# Editing a helical minibinder against a DUF1344 domain

A glutamate on a loop, offering both a negative charge and backbone atoms for hydrogen bonding, marks one edge of this binding site. Beside it run strands rich in serine, threonine and small nonpolar residues. The target is a DUF1344 domain-containing protein from Rhodospirillales, and the sequence shown may be just one domain of it.

Target: MKKLITALSVFAFLGFAGAAHAAEASGRIAMADPGTSTLTLEDGTTFEVVEGVPLDGLAPGTEVTVSYEEQDGKNVATSIAPAQ

Starting binder: SAKAIVRALTPIIIGIVPTLRALRRMGGSEEVERIERELRRILRELQRLQQEALEEVVREANS

Computed backbone of the complex, before any changes:
């Protein structure tokens, strides 16, 4: 129990340091591929989507806001919210 | 604020994913499987919270 709480505390600290690079992007979906966990907006911005985020309900043309962080030249998306 | 919540959760969620992958590769013991299930539950809760906060950010932007 104490080790799990300590691990989560260290994890939260690392998350705080990473939050300086977290961002949001908005745009219409050009492509969403659940098979590769990839989302591309019409402006060409491409995201790798973390597990657990459903993509099969996101159609091309849908306007979305994407929460993400750039890691090693990749945009890693953690949530996707439709504008409507 | 909702935007601060979204931004704070992003790196936490990203960091949990490789930990889940490592636990799945290990497998084999009941303790490891229990830890994987609990961490996955935590991930789902964090994702739900972030999704709600992001939707609030969108609503505020549209008002």
């Amino acid at each position: 129990m104490k080790k799990l709480i300590t691990a989560l505390s260290v994890f939260a600290f690392l998350g705080f340091a990473g939050a300086a690079h977290a961002a949001e992007a908005s745009g219409r979906i050009a492509m969403a591929d659940p098979g590769t966990s990839t989302l591309t907006l019409e402006d060409g911005t491409t995201f790798e989507v973390v597990e657990g985020v459903p993509l099969d309900g996101l159609a091309p043309g849908t306007e979305v806001t994407v929460s993400y962080e750039e890691q090693d030249g990749k945009n890693v998306a953690t949530s996707i919210a439709p504008a409507q | 604020s909702a935007k601060a919540i979204v931004r704070a959760l992003t790196p936490i969620i990203i960091g949990i994913v490789p930990t889940l992958r490592a636990l799945r590769r290990m497998g084999g013991s009941e303790e490891v499987e229990r830890i994987e299930r609990e961490l996955r539950r935590i991930l789902r809760e964090l994702q739900r919270l972030q999704q709600e906060a992001l939707e609030e950010v969108v609503r505020e932007a549209n008002s």

The binder has 63 residues and meets the target with two helices. Every structure and binding effect described here is computed, and none is measured. Each variant is made from, and compared with, the best design so far, called the reference.

## I16V and L43A

How do I16V and L43A together change binding? They erode predicted binding. The binder's Ile16, on helix 1, grazes the target's Phe11, while Leu43, on helix 2, grazes the target's Glu51. Neither shorter replacement keeps a steady contact. Even these marginal touches may help, though the pair cannot show which matters.

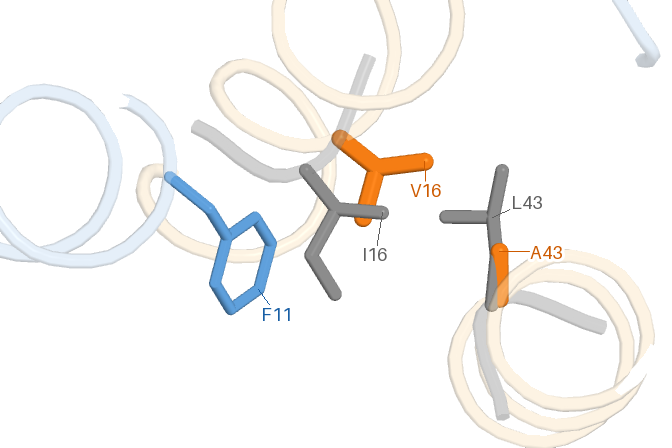
I16V and L43A near the target's Phe11, with the old binder laid onto the new pose, old side chains gray, new ones orange and target residues blue. Throughout, dashed lines are the polar contacts of just the one model drawn; only those that persist from model to model count as bonds in the text.

## I12F and V17W

If I12F and V17W are made, does binding suffer? Yes, it is predicted to suffer. On helix 1, Phe12 rests against the target's Phe11, as isoleucine does. Trp17 keeps valine's contact with the target's Val50 and also reaches Glu51, but the binder's Arg24 loses its salt bridge to that glutamate. The bulky ring may disturb the charge pair.

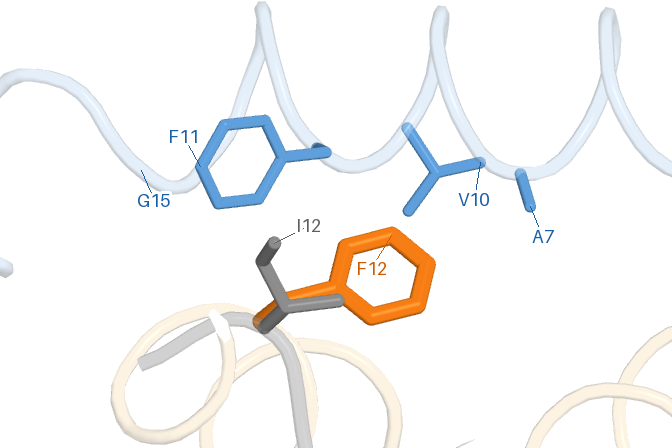
I12F with the target's Ala7, Val10, Phe11 and Gly15.

## K3R and T10L

Does the binder hold on more firmly with K3R and T10L? No, less firmly in the model. Arg3 turns a glancing contact with the target's Glu24 into a salt bridge, although the binder's Arg7 stops packing there. Leu10 retains threonine's contacts with the target's Ala22 and Tyr68 and adds Thr78, but has no hydroxyl to bond with Ser67. That loss may outweigh the gains.

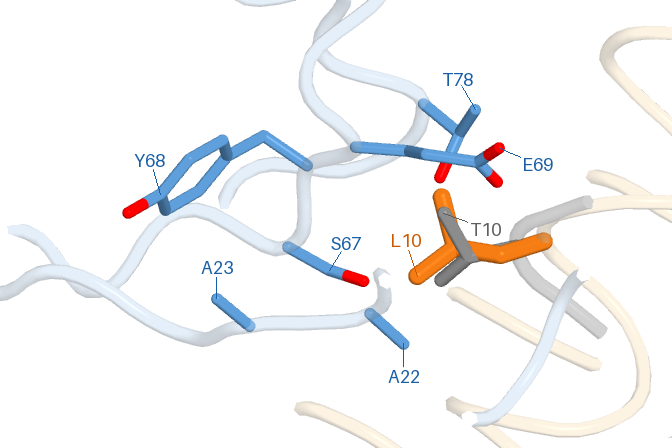
T10L among the target's Ala22, Ser67, Tyr68 and Thr78.

## K3M and L49I

Is the variant with K3M and L49I a downgrade? No, it is a predicted upgrade and becomes the reference. Near the start of helix 1, Met3 lies against the target's Glu24, which lysine only brushes, perhaps by packing along the glutamate's carbon atoms. Position 49, on helix 2, has no steady target contact with either residue. It could still affect the binder's fold, so the credit belongs to the pair.

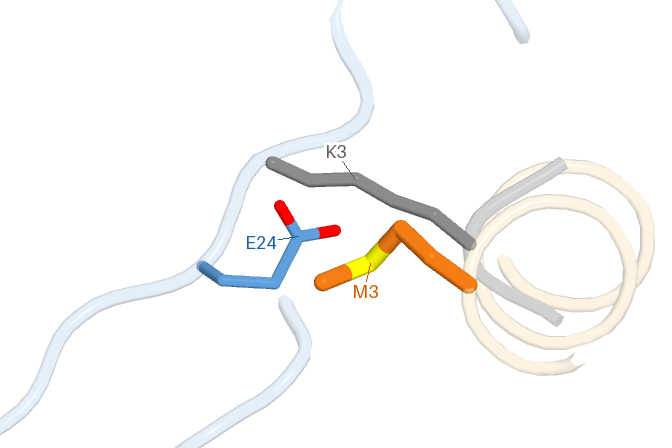
K3M beside the target's Glu24.

## V6M

What does V6M do to binding? It erodes predicted binding severely. On helix 1, Val6 only skims the target's Glu24 and Ser67, whereas Met6 presses against both. The binder's Val58 gains contact with the target's Thr65, but Met3 loses Glu24 and Gln50 loses its hydrogen bond to the target's Ser79. The longer side chain probably crowds its neighbours.

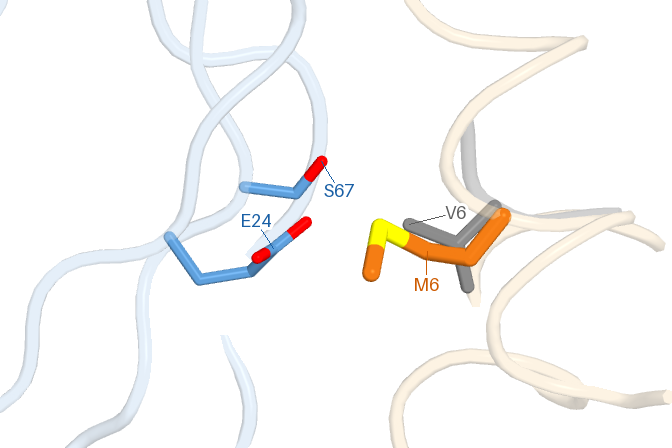
V6M with the target's Glu24 and Ser67.

## T10V and I12R

Would binding suffer with T10V and I12R? Yes, the predicted loss is large. Valine resembles threonine in shape but lacks its hydroxyl: the binder's position 10 loses the bond to the target's Ser67 and trades Tyr68 for Glu69. The binder's Gln50 also loses its bonds to Ser67 and Ser79. Arg12 finds no steady partner, where isoleucine brushes the target's Gly15. A broken polar network seems the likeliest cause, although Arg12 may contribute.

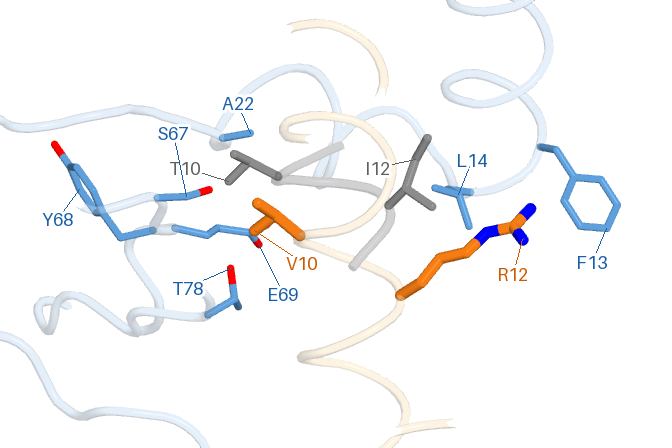
T10V and I12R with target residues including Ala22, Ser67, Tyr68 and Glu69.

## I13H and Q47N

Do I13H and Q47N give a firmer hold? No, the predicted hold is far weaker. In the reference, the binder's Ile13 sits against the target's Thr78, and Gln47 bonds to the backbone of the target's Glu51. One edit makes a nonpolar contact polar, and the other shortens an amide's reach. The variant cannot be placed on the target with confidence, so its contacts offer no explanation.

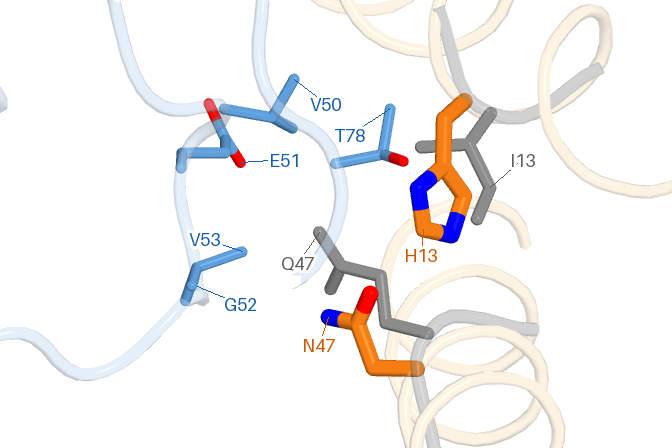
I13H and Q47N laid onto the earlier design's pose, near the target's Val50, Glu51, Gly52 and Thr78.

## R24Y and E55Q

Should R24Y with E55Q count as a downgrade? Yes, a steep one by prediction. The binder's Arg24 forms a salt bridge with the target's Glu51, while uncharged Tyr24 makes no steady contact. Position 55, on helix 2, just grazes the target's Ala81 either way. The bond to the target's Ser79 also passes from the binder's Gln50 to Gln51. The missing charge pair is the most plausible cause.

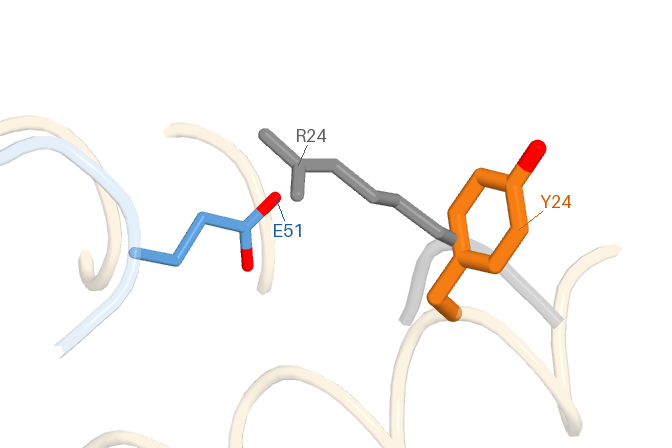
R24Y near the target's Glu51.

## N62H

How does binding respond to N62H? Predicted binding stays about as it is, and the reference stands. At the end of helix 2, Asn62 bonds to the backbone of the target's Ala83, whereas histidine packs against that residue. One kind of contact apparently substitutes for the other.

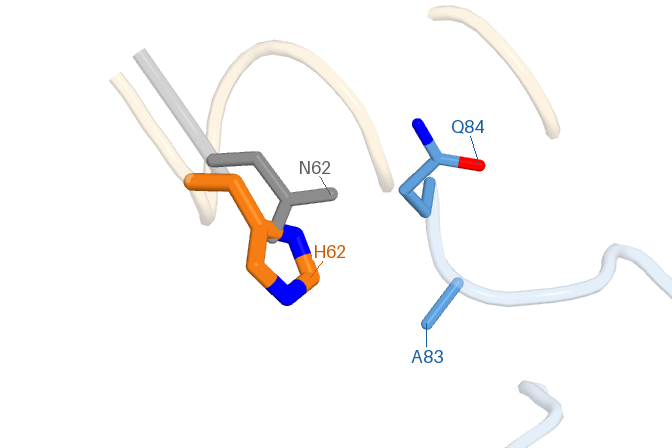
N62H beside the target's Ala83 and Gln84.

## P18N

If P18N is made, does binding suffer? No, it is predicted to improve, and this variant becomes the reference. The binder's Pro18 has no steady target contact, but Asn18 hydrogen-bonds to the target's Gln71. The binder's Leu43 also settles against the target's Glu51, and the Ser79 bond passes from Gln50 to the binder's Gln51. Removing proline restores a backbone NH, so a more regular helix 1 may matter as much as the new bond.

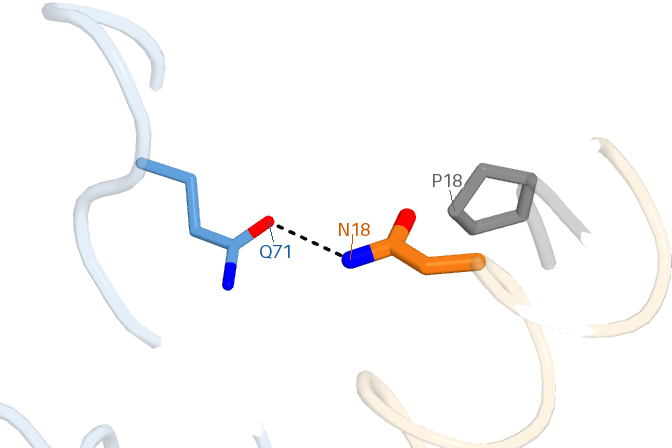
P18N with the target's Gln71.

## P11Y and Q47N

With P11Y and Q47N, is the target held more firmly? No, much less firmly in the model. The binder's Pro11 nestles against the target's Gly18 and Ala19. Tyr11 instead contacts Phe16, Ala22 and Glu69 and bonds to Ala22's backbone. The binder's Thr10 loses the target's Tyr68 and gains a bond to Thr78, suggesting that the ring unsettles the fit. Asn47 keeps the bond to the target's Glu51 backbone, but it appears in both this variant and the I13H one, so it remains suspect.

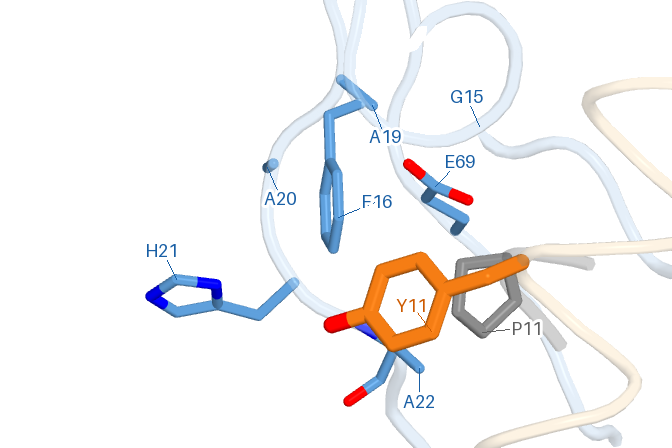
P11Y among target residues including Phe16, Ala19, Ala22 and Glu69.

## I16V

Is I16V alone a downgrade? No, it is essentially a lateral move in predicted binding, and Ile16 stays. Valine gives up the packing against the target's Phe11. The binder's Asn18 loses its bond to Gln71, while Gln47 gains contact with the target's Gly52. The lost contacts appear dispensable. This casts suspicion on L43A in the first variant, although the reference has changed since.

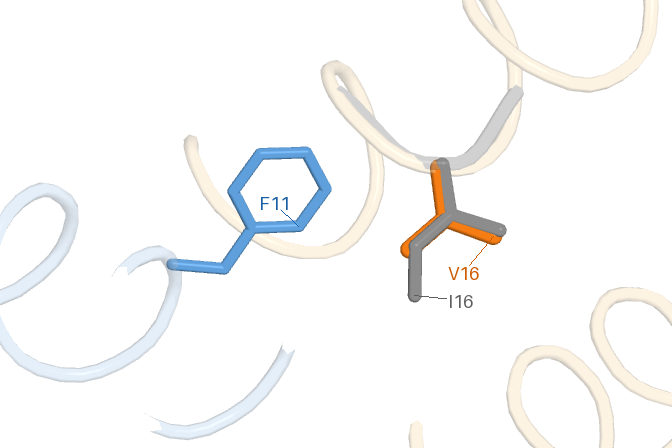
I16V near the target's Phe11, with the old binder laid onto the new pose.

## I13S

What effect does I13S have? It sharply erodes predicted binding. The binder's Ile13 packs against the target's Thr78, which serine scarcely reaches. Helix 2 is affected too: Leu43 loses the target's Glu51, and Gln50 and Gln51 lose packing and hydrogen bonding, respectively, with the target's Ser79. Isoleucine's nonpolar bulk probably seats both helices, a reading that also fits the histidine variant.

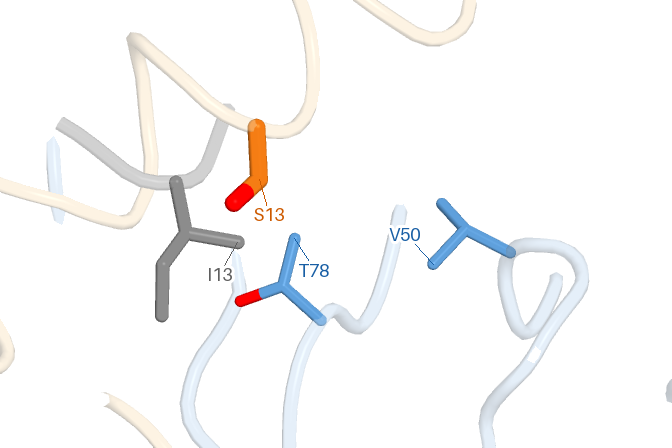
I13S with the target's Val50 and Thr78.

## R40W and Q51I

Would R40W and Q51I harm binding? Yes, it is expected to suffer. On helix 2, Trp40 leans on the target's Glu51, which arginine only brushes, and the binder's Leu43 loses that contact. Ile51 packs against the target's Ile80 and Ala81 but cannot make glutamine's bonds to Ser79 and the Ile80 backbone. Those bonds may be worth more than the packing, even with a new salt bridge from the binder's Arg21 to the target's Glu51.

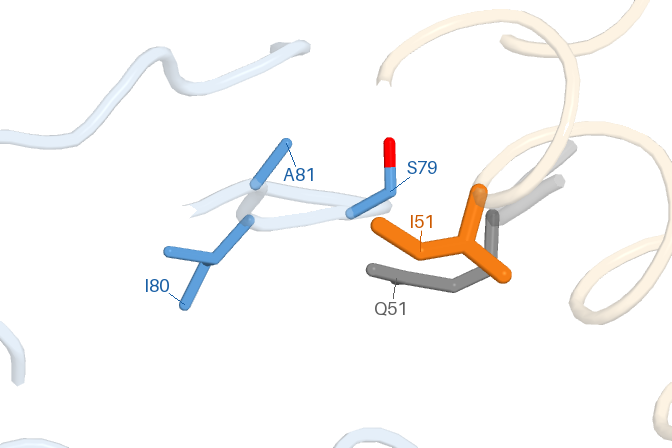
Q51I beside the target's Ser79, Ile80 and Ala81.

## T19D and I35R

Do T19D and I35R give a firmer hold? Yes, the modelled hold is firmer, and this variant becomes the reference. The binder's Thr19 grazes the target's Phe11, while Asp19 has no steady contact, nor does position 35 before or after. The binder's Gln47 gains the target's Gly52, but contacts with Phe11 and Gln71 disappear, including Asn18's bond. The contacts do not explain the gain; the new charges may act on the binder itself.

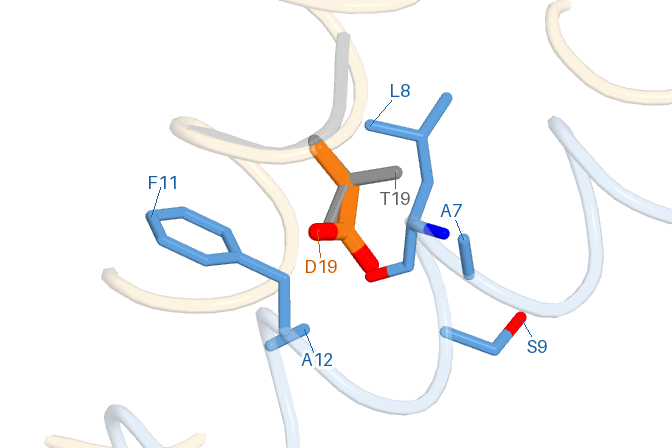
T19D near target residues including Leu8, Phe11 and Ala12.

## I14S and N62F

Is the variant with I14S and N62F a downgrade? Yes, a large predicted one. The binder's Ile14 covers the target's Glu69, Val76 and Thr78, whereas serine hydrogen-bonds to Glu69 and Gln71. Phe62 swaps a bond to the target's Ala83 backbone for packing. Because histidine makes that swap harmlessly, the loss of Ile14's nonpolar surface is the likelier cause, and new polar contacts, including a salt bridge from the binder's Arg40 to the target's Glu51, do not compensate.

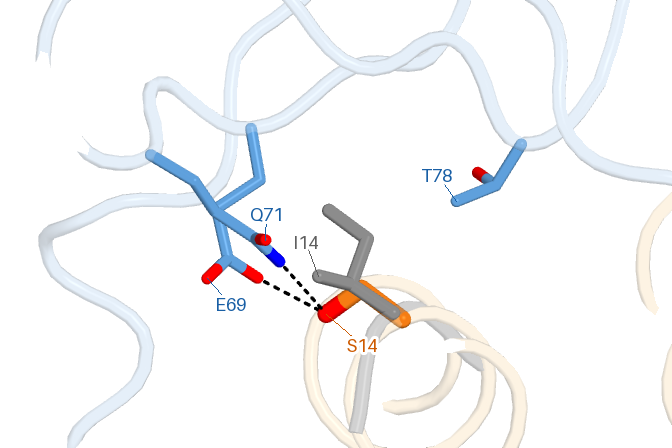
I14S with the target's Glu69, Gln71 and Thr78, the old binder laid onto the new pose.

## L20M and V58I

How do L20M and V58I change binding? They leave predicted binding about the same, and neither is kept. The binder's position 20 skims the target's Glu51 with either residue. Ile58 extends valine's contact with the target's Ala83 to Thr65 and Ala81, while the binder's Leu43 loses Glu51. These changes may offset each other.

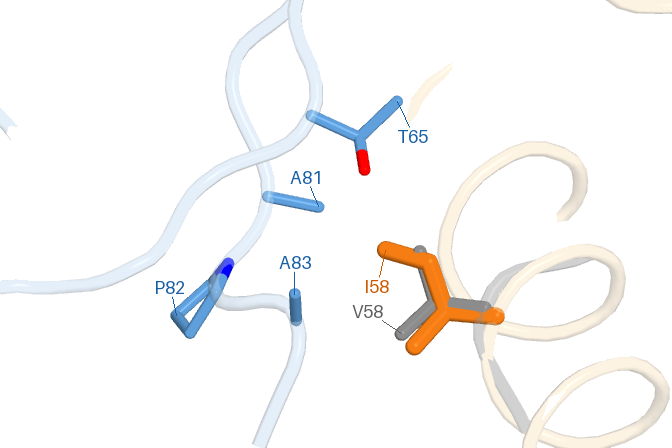
V58I near the target's Thr65, Ala81, Pro82 and Ala83, with the old binder laid onto the new pose.

## What this target wants from a binder

The best design carries K3M, L49I, P18N, T19D and I35R. Its interface is modelled with confidence, and its predicted binding is far better than the starting binder's.

Final binder: SAMAIVRALTPIIIGIVNDLRALRRMGGSEEVERRERELRRILRELQRIQQEALEEVVREANS

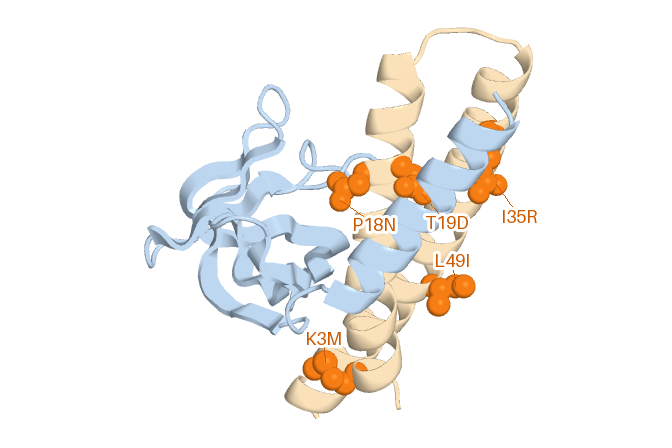
The final complex, with the target pale blue, the binder pale orange and side chains that differ from the start as orange spheres.

The predictions favor nonpolar bulk at binder positions 13 and 14, over the target's Thr78 and Val76, with Ile13 the best supported by a lone edit. Around them, they favor precisely placed polar groups: the binder's Thr10 and Gln50 at the target's Ser67, and its Gln51 at the target's Ser79 and Ile80 backbone. The target's Glu51 appears to want a positive charge from position 24 and a backbone hydrogen bond from Gln47.

The binder's Arg7 pairs with the target's Glu24, where Met3 also packs, and its Leu54 rests on the target's Thr65 and Ser79 to Ala81. Arg7 and Leu54 are never edited, so their importance is inferred from contacts alone. Asparagine is preferred to proline at binder position 18, even though its bond to Gln71 does not persist, while position 16 tolerates valine and position 62 histidine.

The predictions argue against methionine at binder position 6 and, less certainly, against large rings at 11 and 17. They also discourage shrinking the central isoleucines or trading the hydrogen bonds at 10 and 51 for nonpolar packing.